# Shaping a minibinder against RPABC3

The target is RPABC3 from Chlamydomonadales, a subunit shared by RNA polymerases I, II and III.

Target sequence: MARSQPILFEDVFDVVDKDPDGKKFDSVSRFVCHSDLYEMDLHIDLNTELFPLQRNDKFSLVLAWTLNLDATPGSEKYDAEFPAISGRRTLMDNYDYVMYGKVFKYKDNNMKVEVYISFGGLLMKLAGDPAKLEPIEVDSNVYLLLKKL

Starting binder, 91 residues: DEDDEFDELDEEFGHAGRALKAALIVLLKLLEEVDPEAARALRQAILEAMALGNLEKIVESVKSFVSFFGEDDEAFNKALDRAVEEIRRER

This is the structural model for those sequences.
């Protein structure tokens, strides 16, 4: 309905595998993850120098359209230092890792949909129940927020 | 036209930059034939990395998309090998 909150998607994932095709980058790894709660499958590229993650780790993942807690549009700025400078609290306050990206592909395979997001060239594919992924729109900009649990 | 967007590579790196630009244009054209949505996303990632002056991020973006959207297509693989080689030389 109307966007009364900043969060488009929230789930908890377990890391199933790290770099299943071998390590191809110095600072970036590709993770295969799964969520039992919503039966979501996640493939995601992450900078492991900034967010260390290993097989069997568990983490919280949020996709949000704004960092503003009152669900208002931001200044189109994704500078991680901006909230600290202004003294204003944001969604970032509760998370360890933030990326800003764009949804570029939405693939519907009957009972399952796949959403593809690029965070400055680092890729994410989120697959699962259409009802849970429906708020995520192609060509929209999103924030990815992660917290290791 | 649309290929002018990589002119900074030409301007900053001379001959090597021109070769890199040509390889990226070919790669993006071939990727567009396979997956236009992925091609648009990669193009944007490259432009953003160029704006930051970060050649390493260009390489990461190309490798990420290759790993994810690569096809068993000879022309695509050739263009990809060429682009990766040119980017590797710029490091």
């Amino acid at each position: 309905m109307a966007r009364s909150q900043p969060i488009l998607f929230e789930d908890v994932f377990d890391v199933v595998d790290k770099d299943p095709d071998g390590k191809k980058f110095d600072s970036v790894s590709r993770f295969v993850c799964h969520s039992d709660l919503y039966e979501m499958d996640l493939h995601i590229d992450l900078n492991t120098e900034l967010f260390p993650l290993q097989r069997n780790d568990k983490f919280s993942l949020v996709l949000a359209w704004t960092l503003n807690l009152d669900a208002t549009p931001g200044s189109e700025k994704y500078d991680a230092e901006f909230p600290a400078i202004s003294g204003r609290r944001t969604l970032m306050d509760n998370y360890d890792y933030v990326m800003y990206g764009k949804v570029f592909k939405y693939k519907d395979n009957n009972m399952k949909v796949e959403v593809y997001i690029s965070f400055g060239g680092l890729l994410m594919k989120l697959a699962g129940d259409p009802a849970k992924l429906e708020p995520i729109e192609v060509d929209s900009n999103v924030y990815l927020l992660l917290k290791k649990l | 036209d649309e290929d002018d967007e990589f002119d900074e590579l030409d301007e900053e790196f001379g001959h090597a930059g021109r070769a890199l630009k040509a390889a990226l244009i070919v790669l993006l054209k071939l990727l567009e034939e396979v997956d236009p949505e992925a091609a648009r996303a990669l193009r944007q990632a490259i432009l953003e990395a160029m704006a930051l002056g970060n050649l390493e991020k260009i390489v990461e973006s190309v490798k990420s998309f290759v790993s994810f959207f690569g096809e068993d297509d000879e022309a695509f693989n050739k263009a990809l090998d060429r682009a990766v080689e040119e980017i590797r030389r710029e490091r």

The target site is a sheet bearing hydrophobic side chains (V28, F104, Y116, L122, L123) among polar ones (R30, H43, D45, K105, S118, K125), bordered by loops at K24 to D26 and G120 to G121. The binder meets it mainly with helices 3 and 4. All structures and effects on binding come from a prediction model, not from measurement.

## A38R and A41H

In binder helix 3, A41 rests against target F104, while A38 only grazes it. Swapping them together is expected to lower affinity. The model cannot place this candidate reliably, perhaps because two bulky side chains crowd a close approach. The starting design stays.

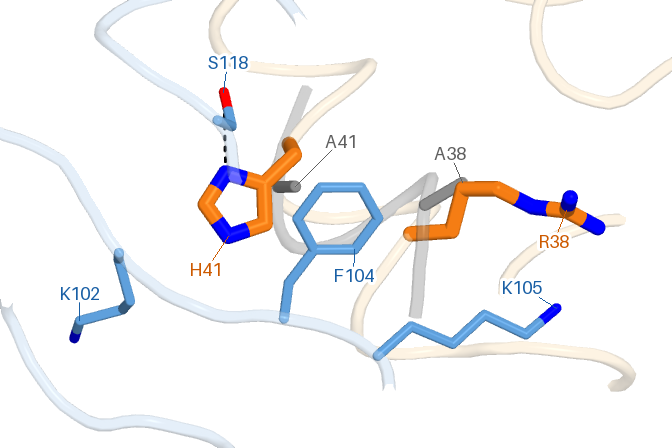
Binder A38R and A41H near target F104 and K105, with old side chains gray, new ones orange and target residues blue. Each close-up shows one of several predicted models, with close polar atoms joined by dashes; the text goes by what most predictions agree on, which may be fewer bonds.

## E37D and F65H

Binder E37 lies against target F104 and K105, and binder F65 touches target L123. The paired swap weakens predicted binding and leaves the pose uncertain. Aspartate has less reach and histidine is more polar, so either could cost packing.

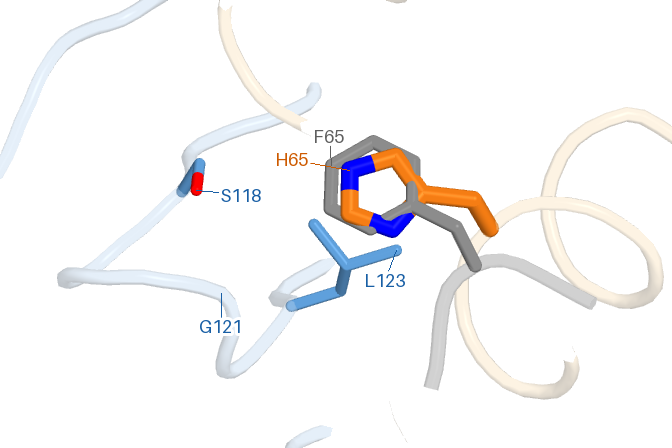
Binder F65H beside target S118, G121 and L123.

## K63E and F69L

In binder helix 4, K63 meets target F25, and F69 spans target F104 and Y116. The change is roughly neutral for predicted binding and is not kept. E63 still touches F25, suggesting that this contact depends little on charge. L69 retains only Y116, and binder S64 loses its side-chain hydrogen bond to target R30.

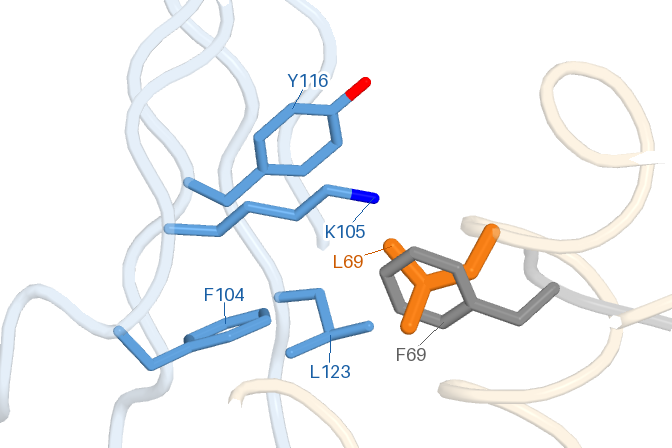
Binder F69L among target F104, Y116 and L123.

## S64L and E71P

Binder S64 hydrogen-bonds to target R30 and D45, while E71, in a binder loop, has no steady partner. Placed in the starting design, these swaps shift predicted binding very favorably, and this becomes the best design so far.

L64 keeps a backbone hydrogen bond to R30 and nestles against target F25, V28, D45 and L122. Burying this largely hydrophobic patch probably repays the lost serine bonds. P71 makes no lasting contact, though an effect on the loop cannot be excluded.

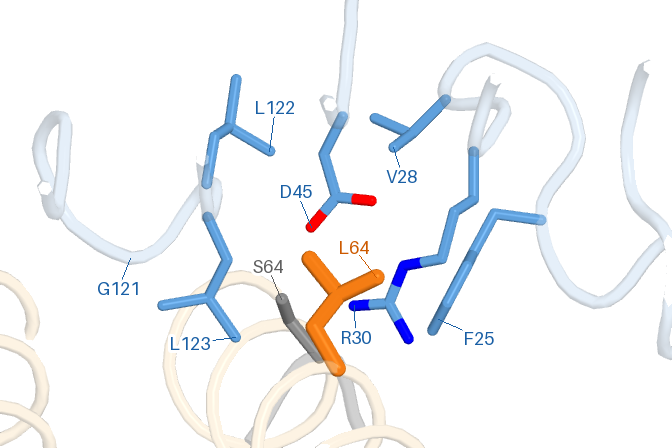
Binder S64L near target F25, V28, R30, D45 and L122.

## E37K and F65E

Binder E37 now touches target K105, and binder F65 covers target G121 and L123. These swaps are expected to lower affinity sharply, and no dependable pose emerges. Lysine may repel K105, while glutamate would put a charge on a nonpolar surface.

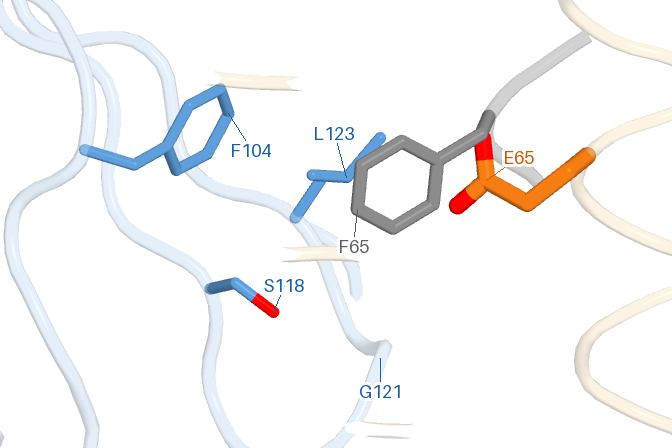
Binder F65E, overlaid on the earlier pose, near target F104, G121 and L123.

## L64A and F65H

These binder neighbors cover the target from F25 and V28 across to G121 and L123. Replacing both greatly weakens predicted binding. A64 touches target F25 and L123 but misses V28, D45 and L122, and binder E60 slips off F25. H65 keeps the phenylalanine's partners, so the likely costs are an underfilled patch and a more polar ring.

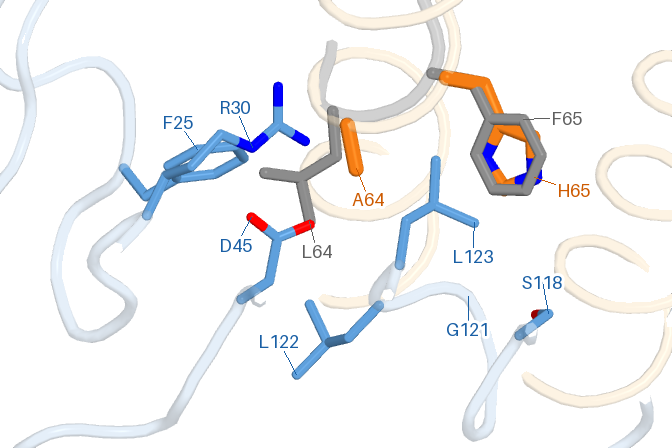
Binder L64A and F65H near target F25, G121, L122 and L123.

## L64M and S67F

Binder L64 occupies the patch beside target F25, and binder S67 hydrogen-bonds to target R30. The change hurts predicted binding badly. M64 keeps most of leucine's contacts but loses target D45, while F67 trades the hydrogen bond for contact with target K24. Binder D35, K57 and F69 also lose contacts, suggesting a wider disturbance that either swap could cause.

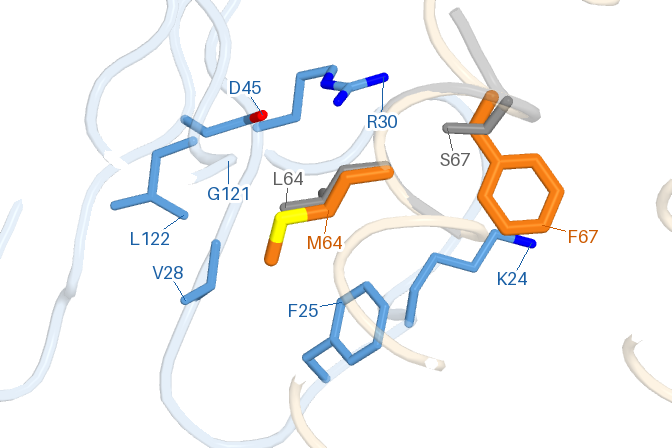
Binder L64M and S67F near target K24, F25, R30 and L122.

## D35F and F65Y

Binder loop residue D35 forms a salt bridge with target K105, and binder F65 lies on target G121 and L123. In the best design so far, these swaps shift predicted binding unfavorably. Yet F35 packs against target K105 and Y116, Y65 adds a hydrogen bond to target S118, and binder E37 takes over the salt bridge. The contacts do not explain the decline.

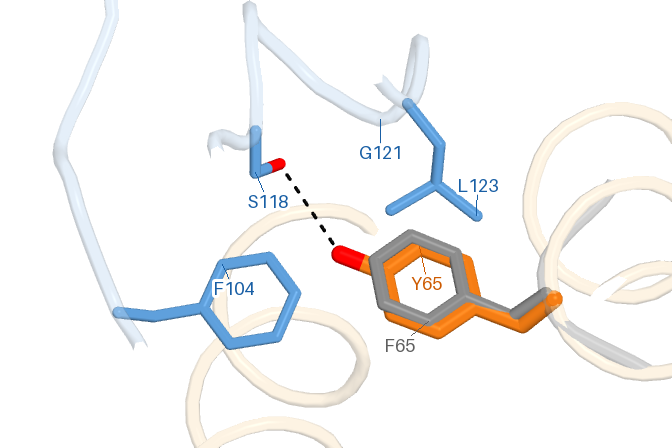
Binder F65Y beside target S118, G121 and L123.

## A41Q and L64I

Binder A41 touches target F104, and binder L64 reaches target F25, V28, D45 and L122. The pair is expected to lower affinity substantially. Q41 keeps F104 and adds target S118, but I64 loses F25, V28 and D45 while gaining target L123. Isoleucine branches closer to the backbone and may fit less well, although glutamine could share the blame.

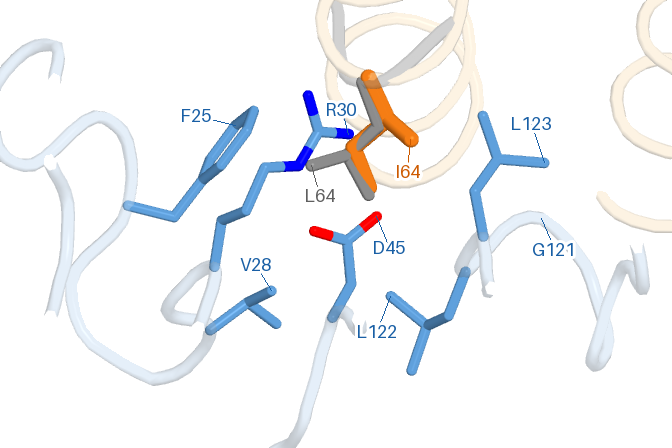
Binder L64I near target F25, V28, L122 and L123.

## F68H and F69L

Binder F68 contacts target R30, H43, Y116, L123 and K125, and binder F69 covers target F104, Y116 and L123. Swapping both rings greatly weakens predicted binding. H68 retains only Y116, and L69 has no stable partner. Since F69L was tolerated in an earlier pairing, suspicion falls on the polar histidine or on the combined loss of packing.

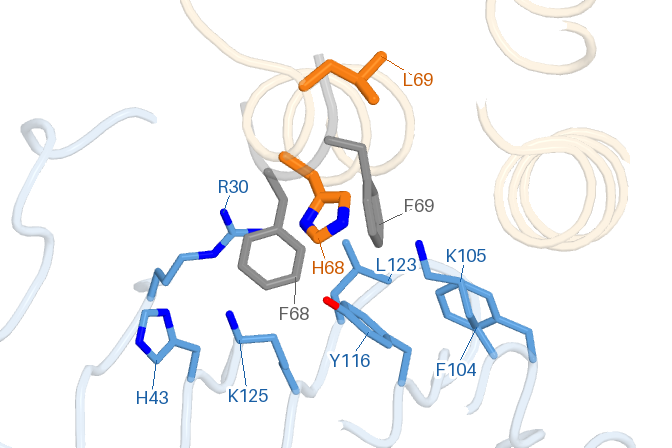
Binder F68H and F69L near target F104, Y116, L123 and K125.

## E56R and F68M

Binder E56 has no steady contact, whereas binder F68 stretches from target R30 and H43 to Y116, L123 and K125. The change helps predicted binding, and both swaps enter the best design so far.

M68 keeps Y116, L123 and K125, and its flexible chain may settle among them more easily than a ring. R56 just brushes target D26, where positive charge could help. Neither swap can be credited alone.

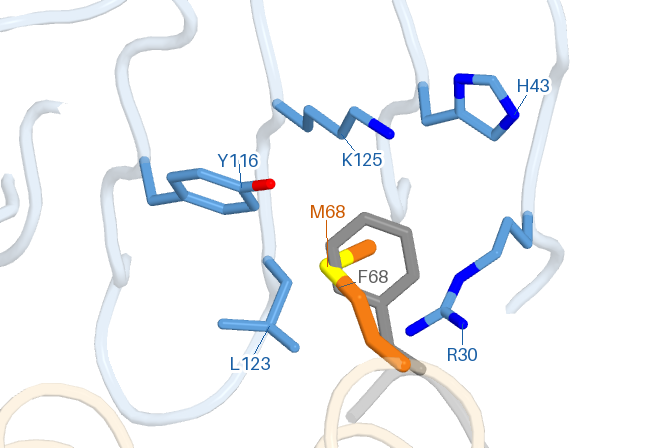
Binder F68M among target R30, H43, Y116, L123 and K125.

## E60N and F65L

Binder E60 leans on target F25, and binder F65 now touches target F104, G121 and L123. In the best design so far, these swaps shift predicted binding very unfavorably, leaving no trustworthy pose. Leucine preserves hydrophobicity but perhaps cannot replace a broad, flat ring, and asparagine may fall short of F25.

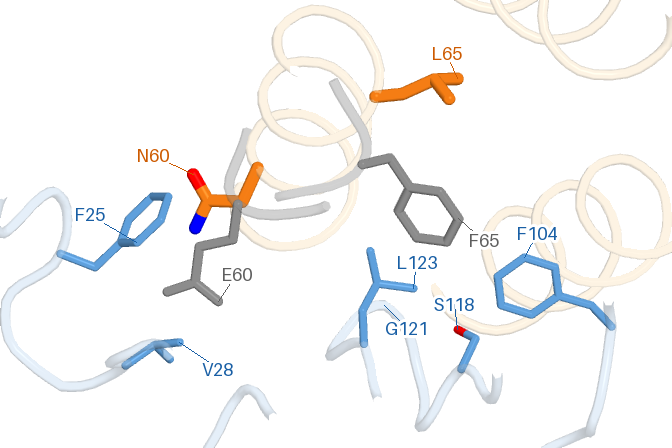
Binder E60N and F65L, overlaid on the earlier pose, near target F25, F104 and L123.

## E37L and E48T

In binder helix 3, E37 lies along target F104 and K105, while E48 skims target G120. Replacing both is expected to lower affinity steeply, and the placement becomes uncertain. Leucine removes a negative charge near K105, and threonine may destabilize the helix, but both explanations are tentative.

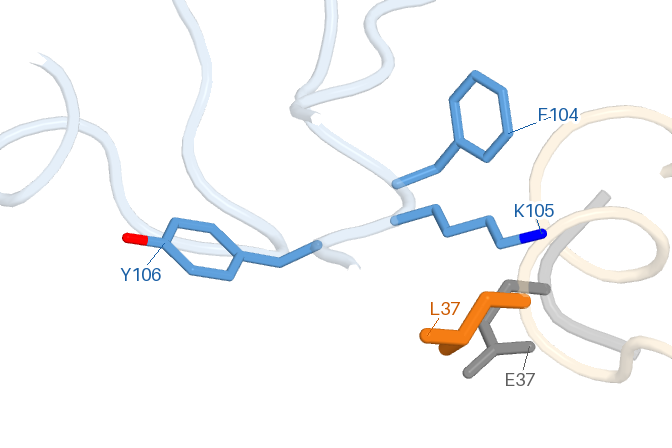
Binder E37L, overlaid on the earlier pose, beside target F104 and K105.

## K57Q and L64S

Binder K57 grazes target G120, and binder L64 currently packs against target F25, D45 and L122. The two swaps weaken predicted binding. Q57 hydrogen-bonds to the G120 backbone, and S64 to target R30, D45 and the L123 backbone. However, positions 60 and 64 both lose F25, and the added polar bonds apparently fail to replace hydrophobic burial.

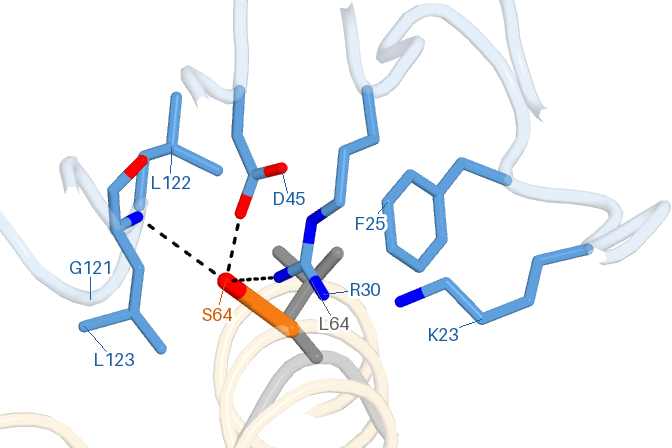
Binder L64S near target F25, R30, D45 and L123.

## F65L and M68L

Binder F65 and M68 flank target L123, with F65 also reaching target F104 and G121, and M68 target Y116 and K125. The double leucine change severely hurts predicted binding, and the pose is unresolved. F65L has now fared poorly with two different partners, suggesting that hydrophobicity alone is insufficient there.

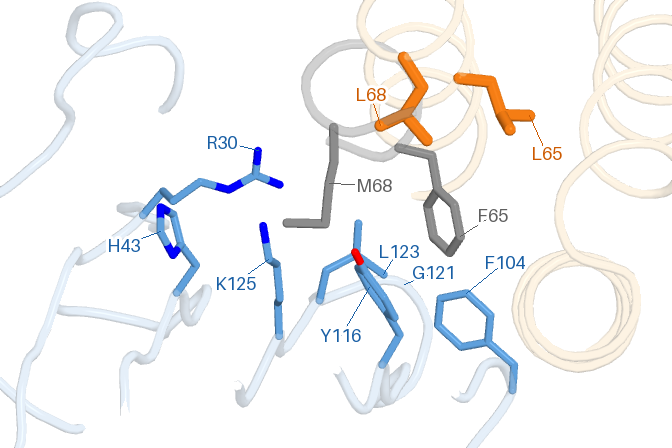
Binder F65L and M68L, overlaid on the earlier pose, near target F104, Y116 and L123.

## R56E and L64S

Binder R56 lightly touches target D26, and binder L64 sits against target F25, D45 and L122. Restoring the starting residues shifts predicted binding unfavorably. E56 has no lasting contact, and S64 again exchanges packing for hydrogen bonds. A similar decline in both L64S candidates points to leucine as the likely source of the earlier gain at S64L and E71P.

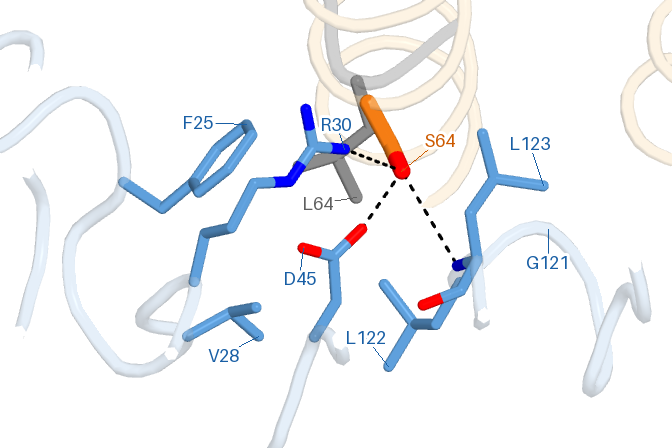
Binder L64S beside target F25, V28, R30, D45 and L122.

## F65Q and M68L

Binder F65 covers target F104, G121 and L123, beside binder M68 on target Y116, L123 and K125. These swaps are expected to lower affinity markedly, and the model finds no convincing arrangement. Glutamine probably covers the nonpolar surface poorly. M68L has appeared only alongside swaps at 65, so its own effect is unknown.

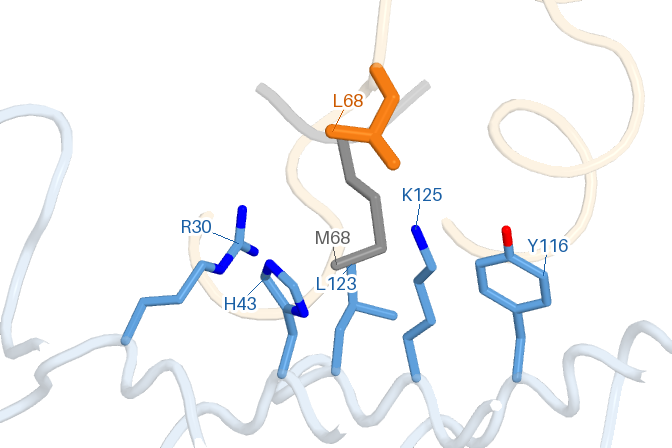
Binder M68L, overlaid on the earlier pose, near target Y116, L123 and K125.

## E60V and F65H

Binder E60 contacts target F25, and binder F65 contacts target F104, G121 and L123. The pair strongly weakens predicted binding and gives no reliable pose. Valine is short and ill suited to helices, but three poor outcomes with F65H make the polar ring the likelier cause.

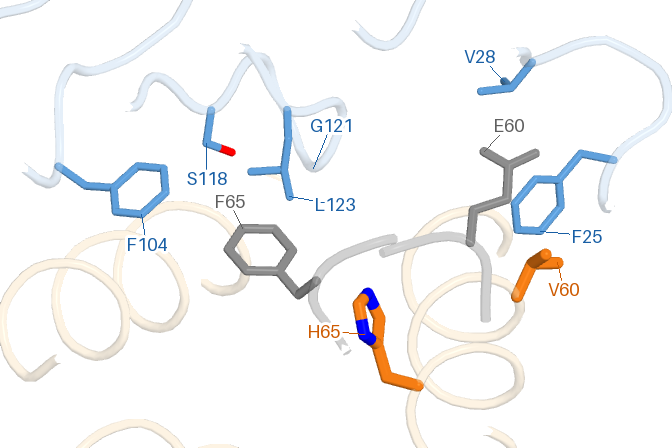
Binder E60V and F65H, overlaid on the earlier pose, near target F25, F104 and L123.

## What the target wants

The best design overall carries E56R, S64L, F68M and E71P. It has a confidently modelled interface and far better predicted binding than the start.

Final binder: DEDDEFDELDEEFGHAGRALKAALIVLLKLLEEVDPEAARALRQAILEAMALGNLRKIVESVKLFVSMFGPDDEAFNKALDRAVEEIRRER

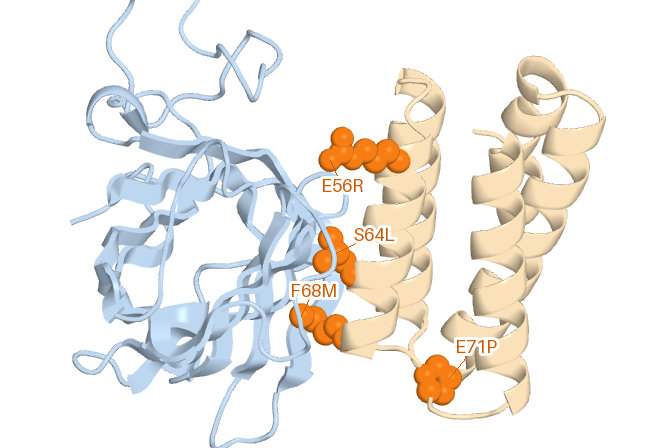
The final complex, with target pale blue, binder pale orange and side chains that differ from the start as orange spheres.

The predictions favor a hydrophobic face on binder helix 4. Position 64 prefers leucine against target F25 and L122, and position 65 phenylalanine against target F104, G121 and L123. Methionine at 68 suits target Y116, L123 and K125. Phenylalanine at 69 adds coverage of F104 and Y116, though leucine was tolerated once.

Around this core, the favored binder keeps acidic D35 and E37 near target K105, a small A41 against target F104, E60 and K63 on target F25, and S67 hydrogen-bonded to target R30.

The predictions discourage replacing binder F65, shrinking or reshaping L64, putting histidine at 68, enlarging A41 and changing E37. Because the swaps came in pairs, the recurring patterns at 64 and 65 are the firmest guide: close hydrophobic fit appears to count for more here than extra hydrogen bonds.